An aspartate on a helix of hypoxanthine phosphoribosyltransferase stood out at the site studied here, a negative charge among hydrophobic and basic neighbours. A nanobody (VHH) of 126 residues was varied against this site, each variant being made from the running best and compared with it. All structures and effects described here were predicted, and none rests on a binding measurement.

Target sequence: MERDLQKVLIAEEEIRIKVRELGEIITRDYQGQELLVVGILKGSVVFMGDLIREIKLPLQIDFMEVSSYGGKTTESSGAVRILKDLERNVEGQNILIVEDIIDTGLTLSYLLDILRARKPGSIKVCTFLNKPSRRKVNLQADYNGYDIPDEFVVGYGLDYGEHYRNLPYVAVLKPEMYT

Starting binder sequence: QVQLVETGGGLVQPGGSLRLSCTASGFTFDDYYYRWVRQAPGKGLEWLSGILVSTGSTTYADSVKGRFTISRDNAKNTLYLQMNSLQPDDTAVYFCAAYELWYDDDGYWVISPSYWGQGTQVTVSS

Here is the predicted structure of the unmutated complex.
Amino acid sequence: MERDLQKVLIAEEEIRIKVRELGEIITRDYQGQELLVVGILKGSVVFMGDLIREIKLPLQIDFMEVSSYGGKTTESSGAVRILKDLERNVEGQNILIVEDIIDTGLTLSYLLDILRARKPGSIKVCTFLNKPSRRKVNLQADYNGYDIPDEFVVGYGLDYGEHYRNLPYVAVLKPEMYT
Amino acid sequence: QVQLVETGGGLVQPGGSLRLSCTASGFTFDDYYYRWVRQAPGKGLEWLSGILVSTGSTTYADSVKGRFTISRDNAKNTLYLQMNSLQPDDTAVYFCAAYELWYDDDGYWVISPSYWGQGTQVTVSS
């Protein structure tokens, strides 16, 4: 795995410090409020696991997972099948969506449209990584870990071909691995 | 084929009002989510407001709450956006967009691709 990497972009200790920072901010912002944390599978699982242990409030967790629908190509239709939806009615609840990375923002914008239609009390977004140069929609996270350059990153839940998710850091994948 | 056609754009002075219309046809499923989205020159798409047909539930972006109102007329298959207190930074192409929703044979919730109108230009200028 390490031989496939060009460089480490965010070290394990840096991640730990940032996640604690985010947890403290979210704890202050939601003090005295109910909180539902929603992870977007599969990439958010590592970040969310660390983040919720740093949010010092009673909270509930849930997940969503989506896939392409009706074809072999992800570009063909844009129709999505919700493989895992939320388990309960979210009307009036404070939702914090947790993502591993936001680049174009298209998928997240789509999920936000769906969730807004369910009349939550509030909905906010926390992302660990942000590629603002890739953005196609007017979307900003309410809580942001790192802005990163437009490089192909893996680790800390991020994958290529279901590999590298378990790296304890964020690294840039060598171009020959994905071209 | 789902088709969406926007009308009602134009030139308006600051502080003015416009009502946009979006006429829809060709839907095959029982539930739909409509939205209004705009694109200012050189900018990305900005979601403004949405309505879920099955519940009538409406939501708004913070940038337009209190100024814009989404509504629909089921008999005419028409979606509206009432825009009040318009300012120059509201200048954009305004799109009506929709998707259809259904449960597949396995009970999974499926969402169609987004269908888009051609857009209507709104210009706010003194």
């Amino acid at each position: 795995m390490e031989r496939d990497l060009q460089k480490v972009l965010i070290a394990e200790e840096e991640i730990r410090i940032k996640v604690r920072e985010l947890g403290e901010i979210i704890t202050r912002d939601y003090q005295g409020q109910e909180l539902l944390v929603v992870g977007i599978l599969k990439g958010s699982v590592v970040f969310m696991g660390d983040l919720i242990r740093e949010i010092k409030l009673p909270l509930q967790i849930d997940f969503m997972e989506v896939s392409s629908y009706g074809g072999k190509t992800t570009e063909s239709s844009g129709a999505v099948r919700i493989l895992k939806d939320l388990e309960r009615n979210v009307e009036g609840q404070n939702i914090l969506i947790v993502e591993d990375i936001i680049d174009t923002g298209l998928t997240l914008s789509y999920l936000l449209d769906i969730l807004r239609a369910r009349k939550p009390g509030s909905i906010k977004v926390c992302t660990f990584l942000n590629k603002p140069s890739r953005r196609k929609v007017n979307l900003q996270a309410d809580y942001n870990g790192y802005d990163i350059p437009d490089e192909f990153v893996v680790g800390y839940g991020l994958d290529y071909g279901e590999h590298y998710r378990n790296l304890p850091y964020v690294a840039v994948l060598k171009p020959e691995m994905y071209t | 084929q789902v088709q969406l056609v926007e009308t009602g754009g134009g030139l308006v002075q600051p502080g003015g009002s416009l009502r946009l219309s979006c006429t829809a046809s060709g839907f095959t499923f029982d539930d739909y989510y409509y939205r209004w989205v705009r694109q200012a020159p050189g900018k990305g798409l900005e979601w403004l407001s949405g309505i879920l047909v099955s519940t009538g539930s409406t939501t708004y972006a913070d940038s337009v709450k209190g100024r814009f109102t989404i509504s629909r007329d089921n008999a005419k298959n028409t979606l509206y956006l009432q825009m009040n207190s318009l300012q120059p930074d509201d200048t954009a192409v305004y799109f009506c967009a929709a998707y259809e929703l259904w449960y597949d044979d396995d009970g999974y919730w499926v969402i169609s691709p987004s269908y888009w109108g051609q857009g209507t230009q709104v210009t706010v200028s003194s």

Residues are numbered sequentially along each chain, not by an antibody scheme. In the starting design, that aspartate, target D113, formed a salt bridge with binder R35 and was also contacted by binder Y33 and Y99. The binder's CDR3 loop ran alongside a target strand, with backbone hydrogen bonds from W109 to target I82 and from I111 to target V80.

## Variant 1: S57I+Y108D+P113G

The triple mutant S57I+Y108D+P113G was predicted to bind more weakly than the starting design. Binder S57 had hydrogen-bonded to the backbone of target A117, Y108 had lain against target R81 and L83, and P113 against target S77, G78 and A79. The variant could not be placed reliably. Losing a hydroxyl, an aromatic ring or proline's rigidity could each have mattered.

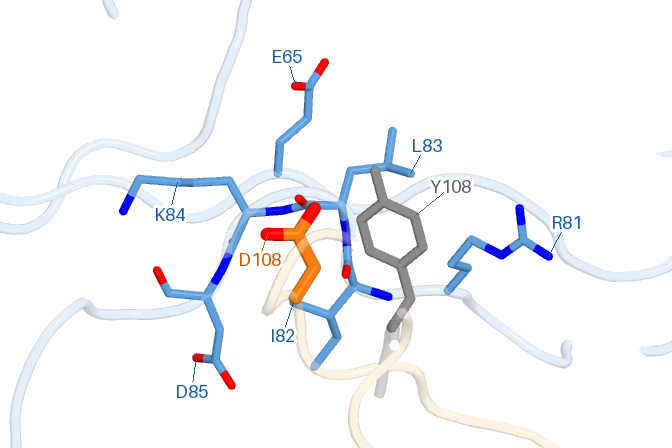
Y108D laid onto the earlier pose, with the old side chain gray, the new one orange and target residues, including R81 and L83, blue. Here and below, any dashes link polar atoms that lie close in one sampled model; some don't hold up in repeat predictions, and the text doesn't count them.

## Variant 2: S57Y+D104E+S112Q

Weaker binding was also predicted for S57Y+D104E+S112Q. Besides replacing the hydrogen-bonding S57, it lengthened binder D104, the salt-bridge partner of target R81, and enlarged S112, which only grazed target A79 and Y110. With no dependable model of the complex, the loss could not be assigned to any one mutation.

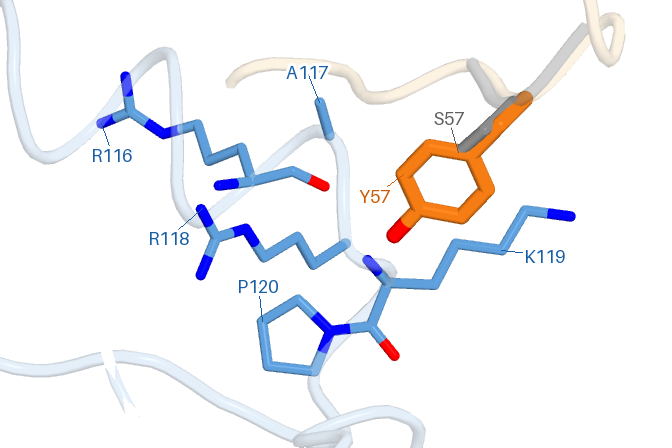
S57Y laid onto the earlier pose, near target R116, A117 and K119.

## Variant 3: T59E

With T59E, the binder was predicted to bind more weakly. T59, in CDR2, had made marginal contact with target R116. A glutamate might seem a natural partner for that arginine, but no trustworthy pose emerged to show such a pairing, and the cause of the loss remained unclear.

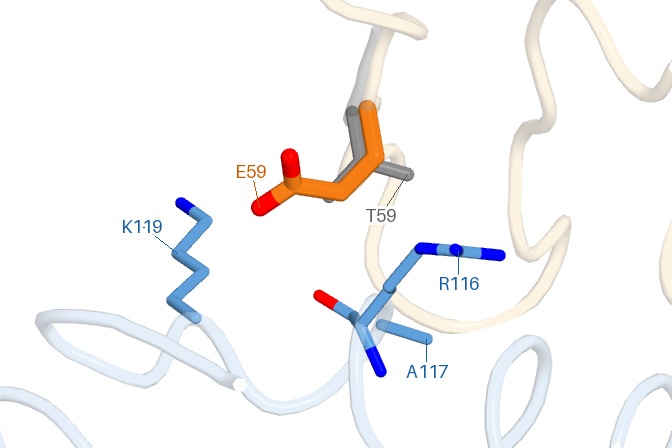
T59E beside target R116, A117 and K119.

## Variant 4: W109L

W109L was predicted to bind more tightly and became the running best. Like the tryptophan, the leucine in CDR3 rested on target I82 and shared a backbone hydrogen bond with it. These unchanged contacts did not explain the gain, although a smaller aliphatic side chain may have fitted more easily beside the strand.

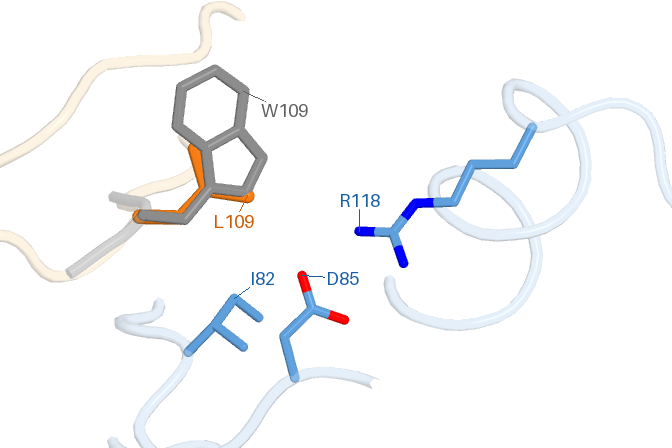
W109L with target I82, D85 and R118.

## Variant 5: S112R

S112R weakened predicted binding relative to the new running best. The serine had brushed target A79 and Y110, whereas the arginine brushed only A79. Binder Y99 gained a hydrogen bond to target D113, but the arginine itself found no partner for its charge, which may have made it a liability.

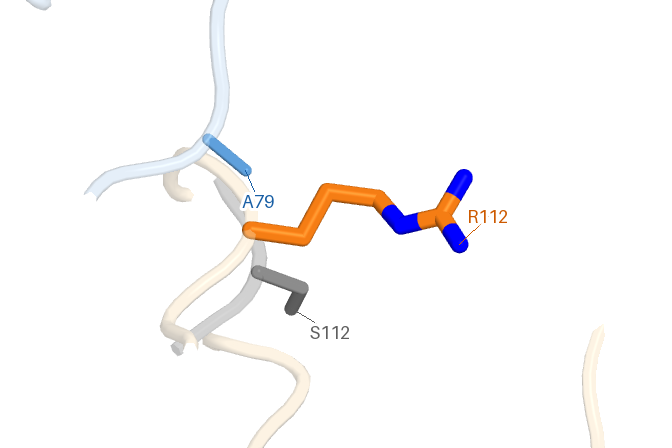
S112R next to target A79.

## Variant 6: V110Y

The V110Y variant was predicted to bind far more weakly. Binder V110 had sat against target Y69, between the residues whose backbones paired with the target strand. No reliable pose was found with tyrosine there. Its ring may have been too large, and the β-branched valine may have better supported an extended backbone.

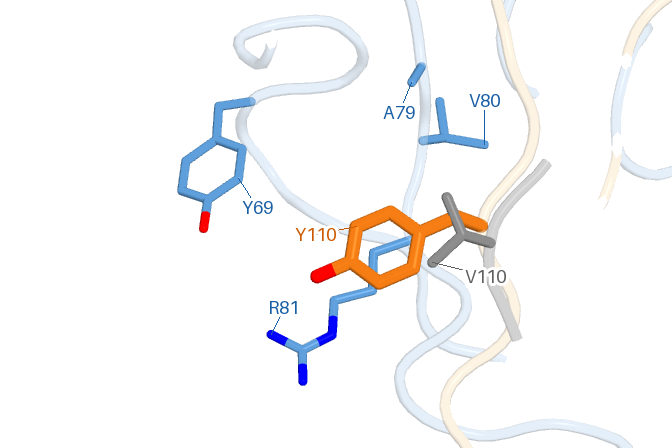
V110Y among target Y69, A79, V80 and R81.

## Variant 7: D104W

Predicted binding fell sharply with D104W. The mutation removed the CDR3 carboxylate that had paired with target R81, and the binder's position became uncertain. Loss of the salt bridge was a plausible cause, though the bulk of the indole could also have contributed.

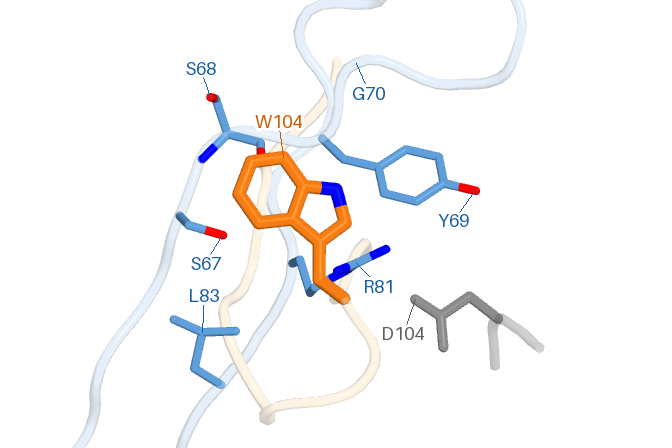
D104W laid onto the earlier pose, near target Y69, R81 and L83.

## Variant 8: L52W

A binder carrying L52W was expected to bind more weakly. The leucine, in CDR2, had rested against A117 on the target helix, and the variant gave no credible arrangement of the complex. Alanine lets a partner approach a helix closely, so there may have been little room for tryptophan.

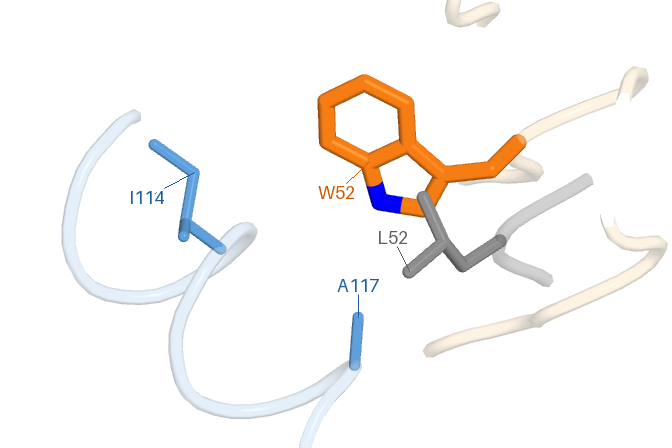
L52W near target I114 and A117.

## Variant 9: R35N+L109M+I111V

R35N+L109M+I111V left predicted binding about the same and was not carried forward. Binder N35 lost the salt bridge to target D113. M109 behaved like the leucine, while V111 kept its backbone hydrogen bond and its contact with target I114 but no longer packed against target V80 and I82. Elsewhere, binder L45 met target N138, and T59 hydrogen-bonded to the backbone of target R116. Gains and losses may have cancelled.

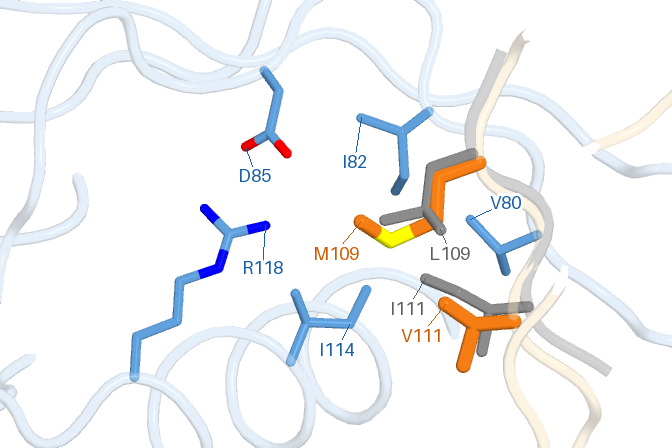
L109M+I111V with target V80, I82 and I114.

## Variant 10: Y99R

Y99R was predicted to bind far more tightly, and it joined W109L in the running best. In the preceding design, this CDR3 tyrosine had simply leaned on target D113. The arginine formed a salt bridge with D113, hydrogen-bonded to target S109 and lay against target Y110, while binder L101 gained contact with target I114. A long side chain ending in a flat, charged guanidinium group appeared well matched to this cluster of acid, hydroxyl and aromatic ring.

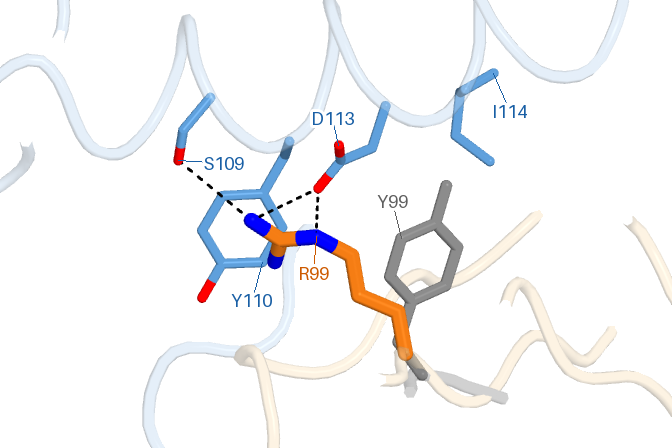
Y99R with target S109, Y110, D113 and I114.

## Variant 11: T58K

T58K made no appreciable difference to predicted binding, so the running best stood. Threonine and lysine alike only skimmed target K119, suggesting that this CDR2 position was too peripheral for the added charge to matter.

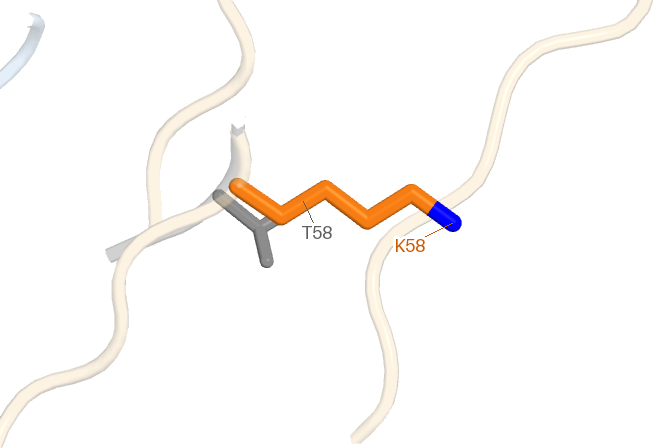
T58K, with no target residue close enough to be drawn.

## Variant 12: R99W

Much weaker binding was predicted for R99W. The tryptophan touched target D113 and I114 but gave up the salt bridge, the hydrogen bond to target S109 and the packing on target Y110. Other interactions also lapsed: binder Y33 with target D113, S57 with target K119, and the backbone hydrogen bond between L45 and target N138. Aromatic bulk seemed a poor substitute for arginine's polar interactions.

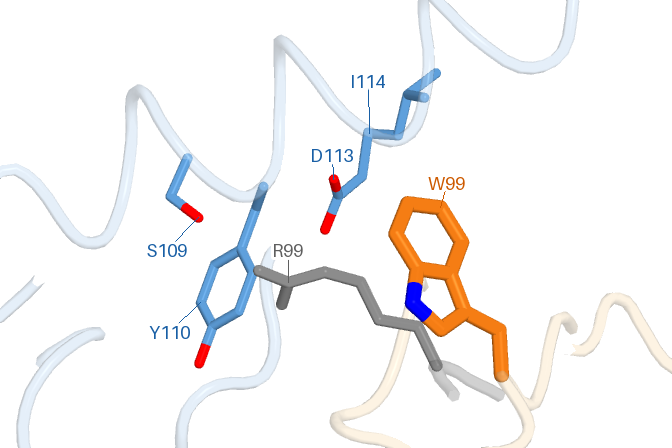
R99W beside target S109, Y110, D113 and I114.

## Variant 13: F29H

The F29H variant was predicted to bind about as tightly as the running best and was not retained. Neither side chain at this CDR1 position made a lasting contact with the target, consistent with the neutral result.

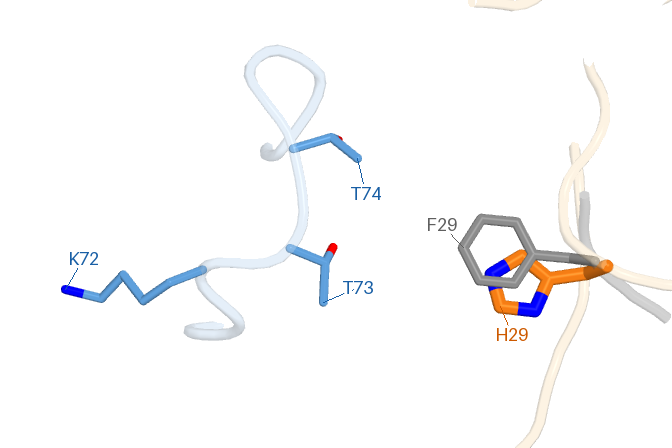
F29H with target K72, T73 and T74.

## Variant 14: P113I

Predicted binding was essentially unchanged by P113I, and the proline stayed. It had covered target G78 and A79, whereas the isoleucine reached only G78. Neither the rigid ring nor the A79 contact appeared essential at this CDR3 position.

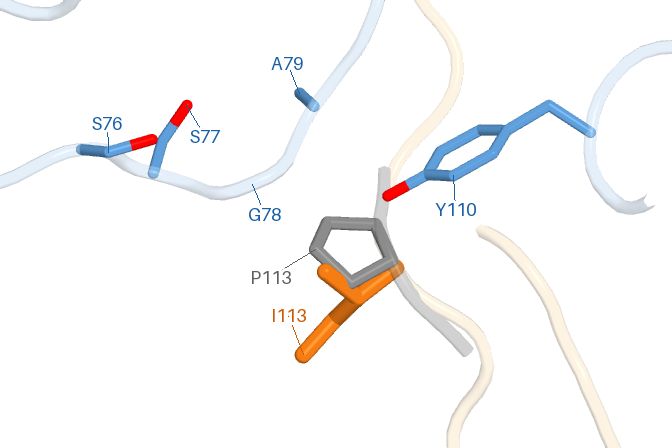
P113I near target S77, G78, A79 and Y110.

## Variant 15: R99K

R99K was predicted to bind far more weakly. The lysine preserved the salt bridge and packing with target D113, but lost the hydrogen bond to target S109 and the contact with target Y110. Positive charge alone therefore seemed insufficient. Lysine's compact amine lacks the flat face and spread of hydrogen-bond donors that probably let arginine engage these neighbours together.

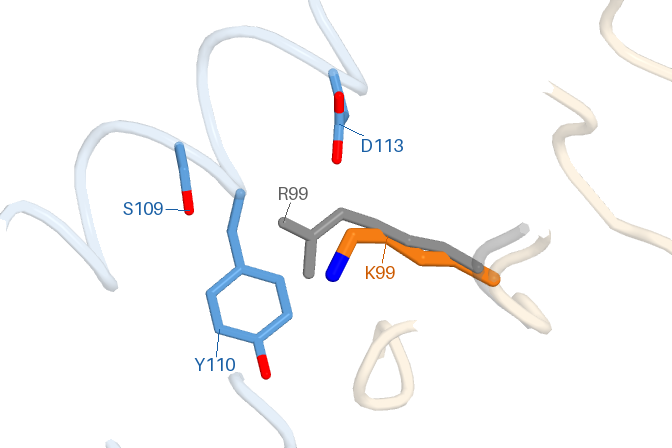
R99K with target S109, Y110 and D113.

## Variant 16: Y32V+Y33L+T58K

The combination Y32V+Y33L+T58K was predicted to bind more tightly, and all three mutations entered the running best. Binder L33, in CDR1, kept the tyrosine's contacts with target D113 and A117 and added I114. Position 32 still made no stable contact, and K58 stayed at the fringe of target K119. Binder L52 and S57 lost their packing on target A117 and K119, respectively. Since T58K alone had been neutral, a better hydrophobic fit at position 33 was plausible, but no variant isolated it.

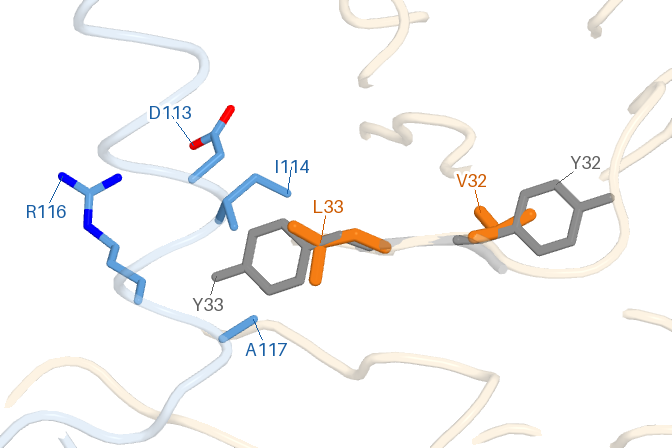
Y32V+Y33L with target D113, I114, R116 and A117.

## Variant 17: L109E+I111Y+P113N

L109E+I111Y+P113N caused a large drop in predicted binding. Binder L109 had lain on target I82, I111 on target I82, Y110 and I114, and P113 on target G78 and A79. The variant could not be positioned with confidence. A charge and a bulky ring may have suited this hydrophobic surface poorly, but the three effects could not be separated.

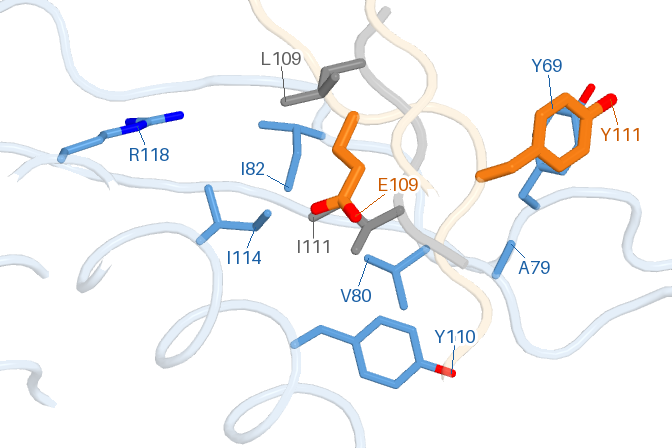
L109E+I111Y laid onto the earlier pose, near target V80, I82, Y110 and I114.

## Variant 18: I111Q

With I111Q, the binder was predicted to bind more weakly, and the isoleucine was kept. Glutamine maintained the backbone hydrogen bond to target V80 and the contacts with target Y110 and I114, but not that with I82. Binder L109 also lost its packing on target I82, as did L33 on target I114. A polar amide seemed to loosen the surrounding hydrophobic cluster.

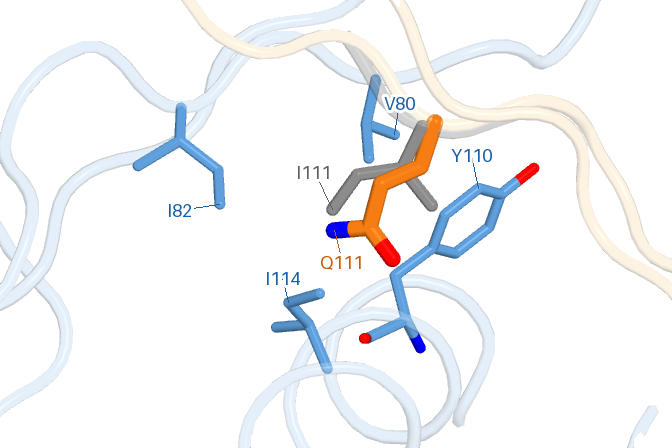
I111Q among target V80, I82, Y110 and I114.

## The final design

The best design overall was variant 16, which carried Y32V+Y33L+T58K+Y99R+W109L. It was predicted to bind far more tightly than the starting design, and its interface was modelled with confidence.

Final binder sequence: QVQLVETGGGLVQPGGSLRLSCTASGFTFDDVLYRWVRQAPGKGLEWLSGILVSTGSKTYADSVKGRFTISRDNAKNTLYLQMNSLQPDDTAVYFCAARELWYDDDGYLVISPSYWGQGTQVTVSS

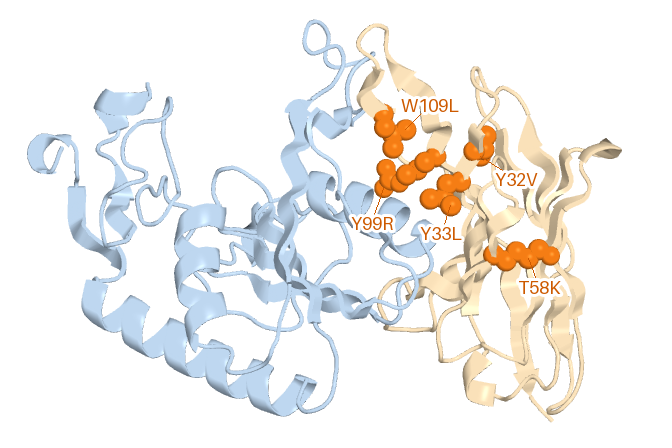
The whole final complex, with the target pale blue, the binder pale orange and the side chains that differ from the start as orange spheres.

## What the target wants from a binder

At the target helix, the predictions favored arginine at binder position 99, where tyrosine, tryptophan and even lysine fared far worse. In the final model it paired with target D113 and lay against target Y110, although its earlier hydrogen bond to target S109 was no longer evident. Binder R35 also paired with D113, but was replaced without net cost in one combined variant. Binder L33 and L101 supplied aliphatic contact with target I114, and framework residues W47 and L45 met target R116 and N138, respectively.

Along the target strand, the predictions favored backbone pairing supported by medium-sized hydrophobic side chains: leucine at binder position 109, valine at 110 and isoleucine at 111. They also favored keeping binder D104 opposite target R81. Binder positions 29, 58 and 113 tolerated the single mutations tried.

The changes to avoid, by the same predictions, were large aromatic residues at binder positions 52, 104 and 110, a polar side chain at 111, glutamate at 59 and arginine at 112. Overall, modelled binding was tightest with compact aliphatic residues on the hydrophobic surface around target I82 and I114, and an arginine reaching the aspartate beside it.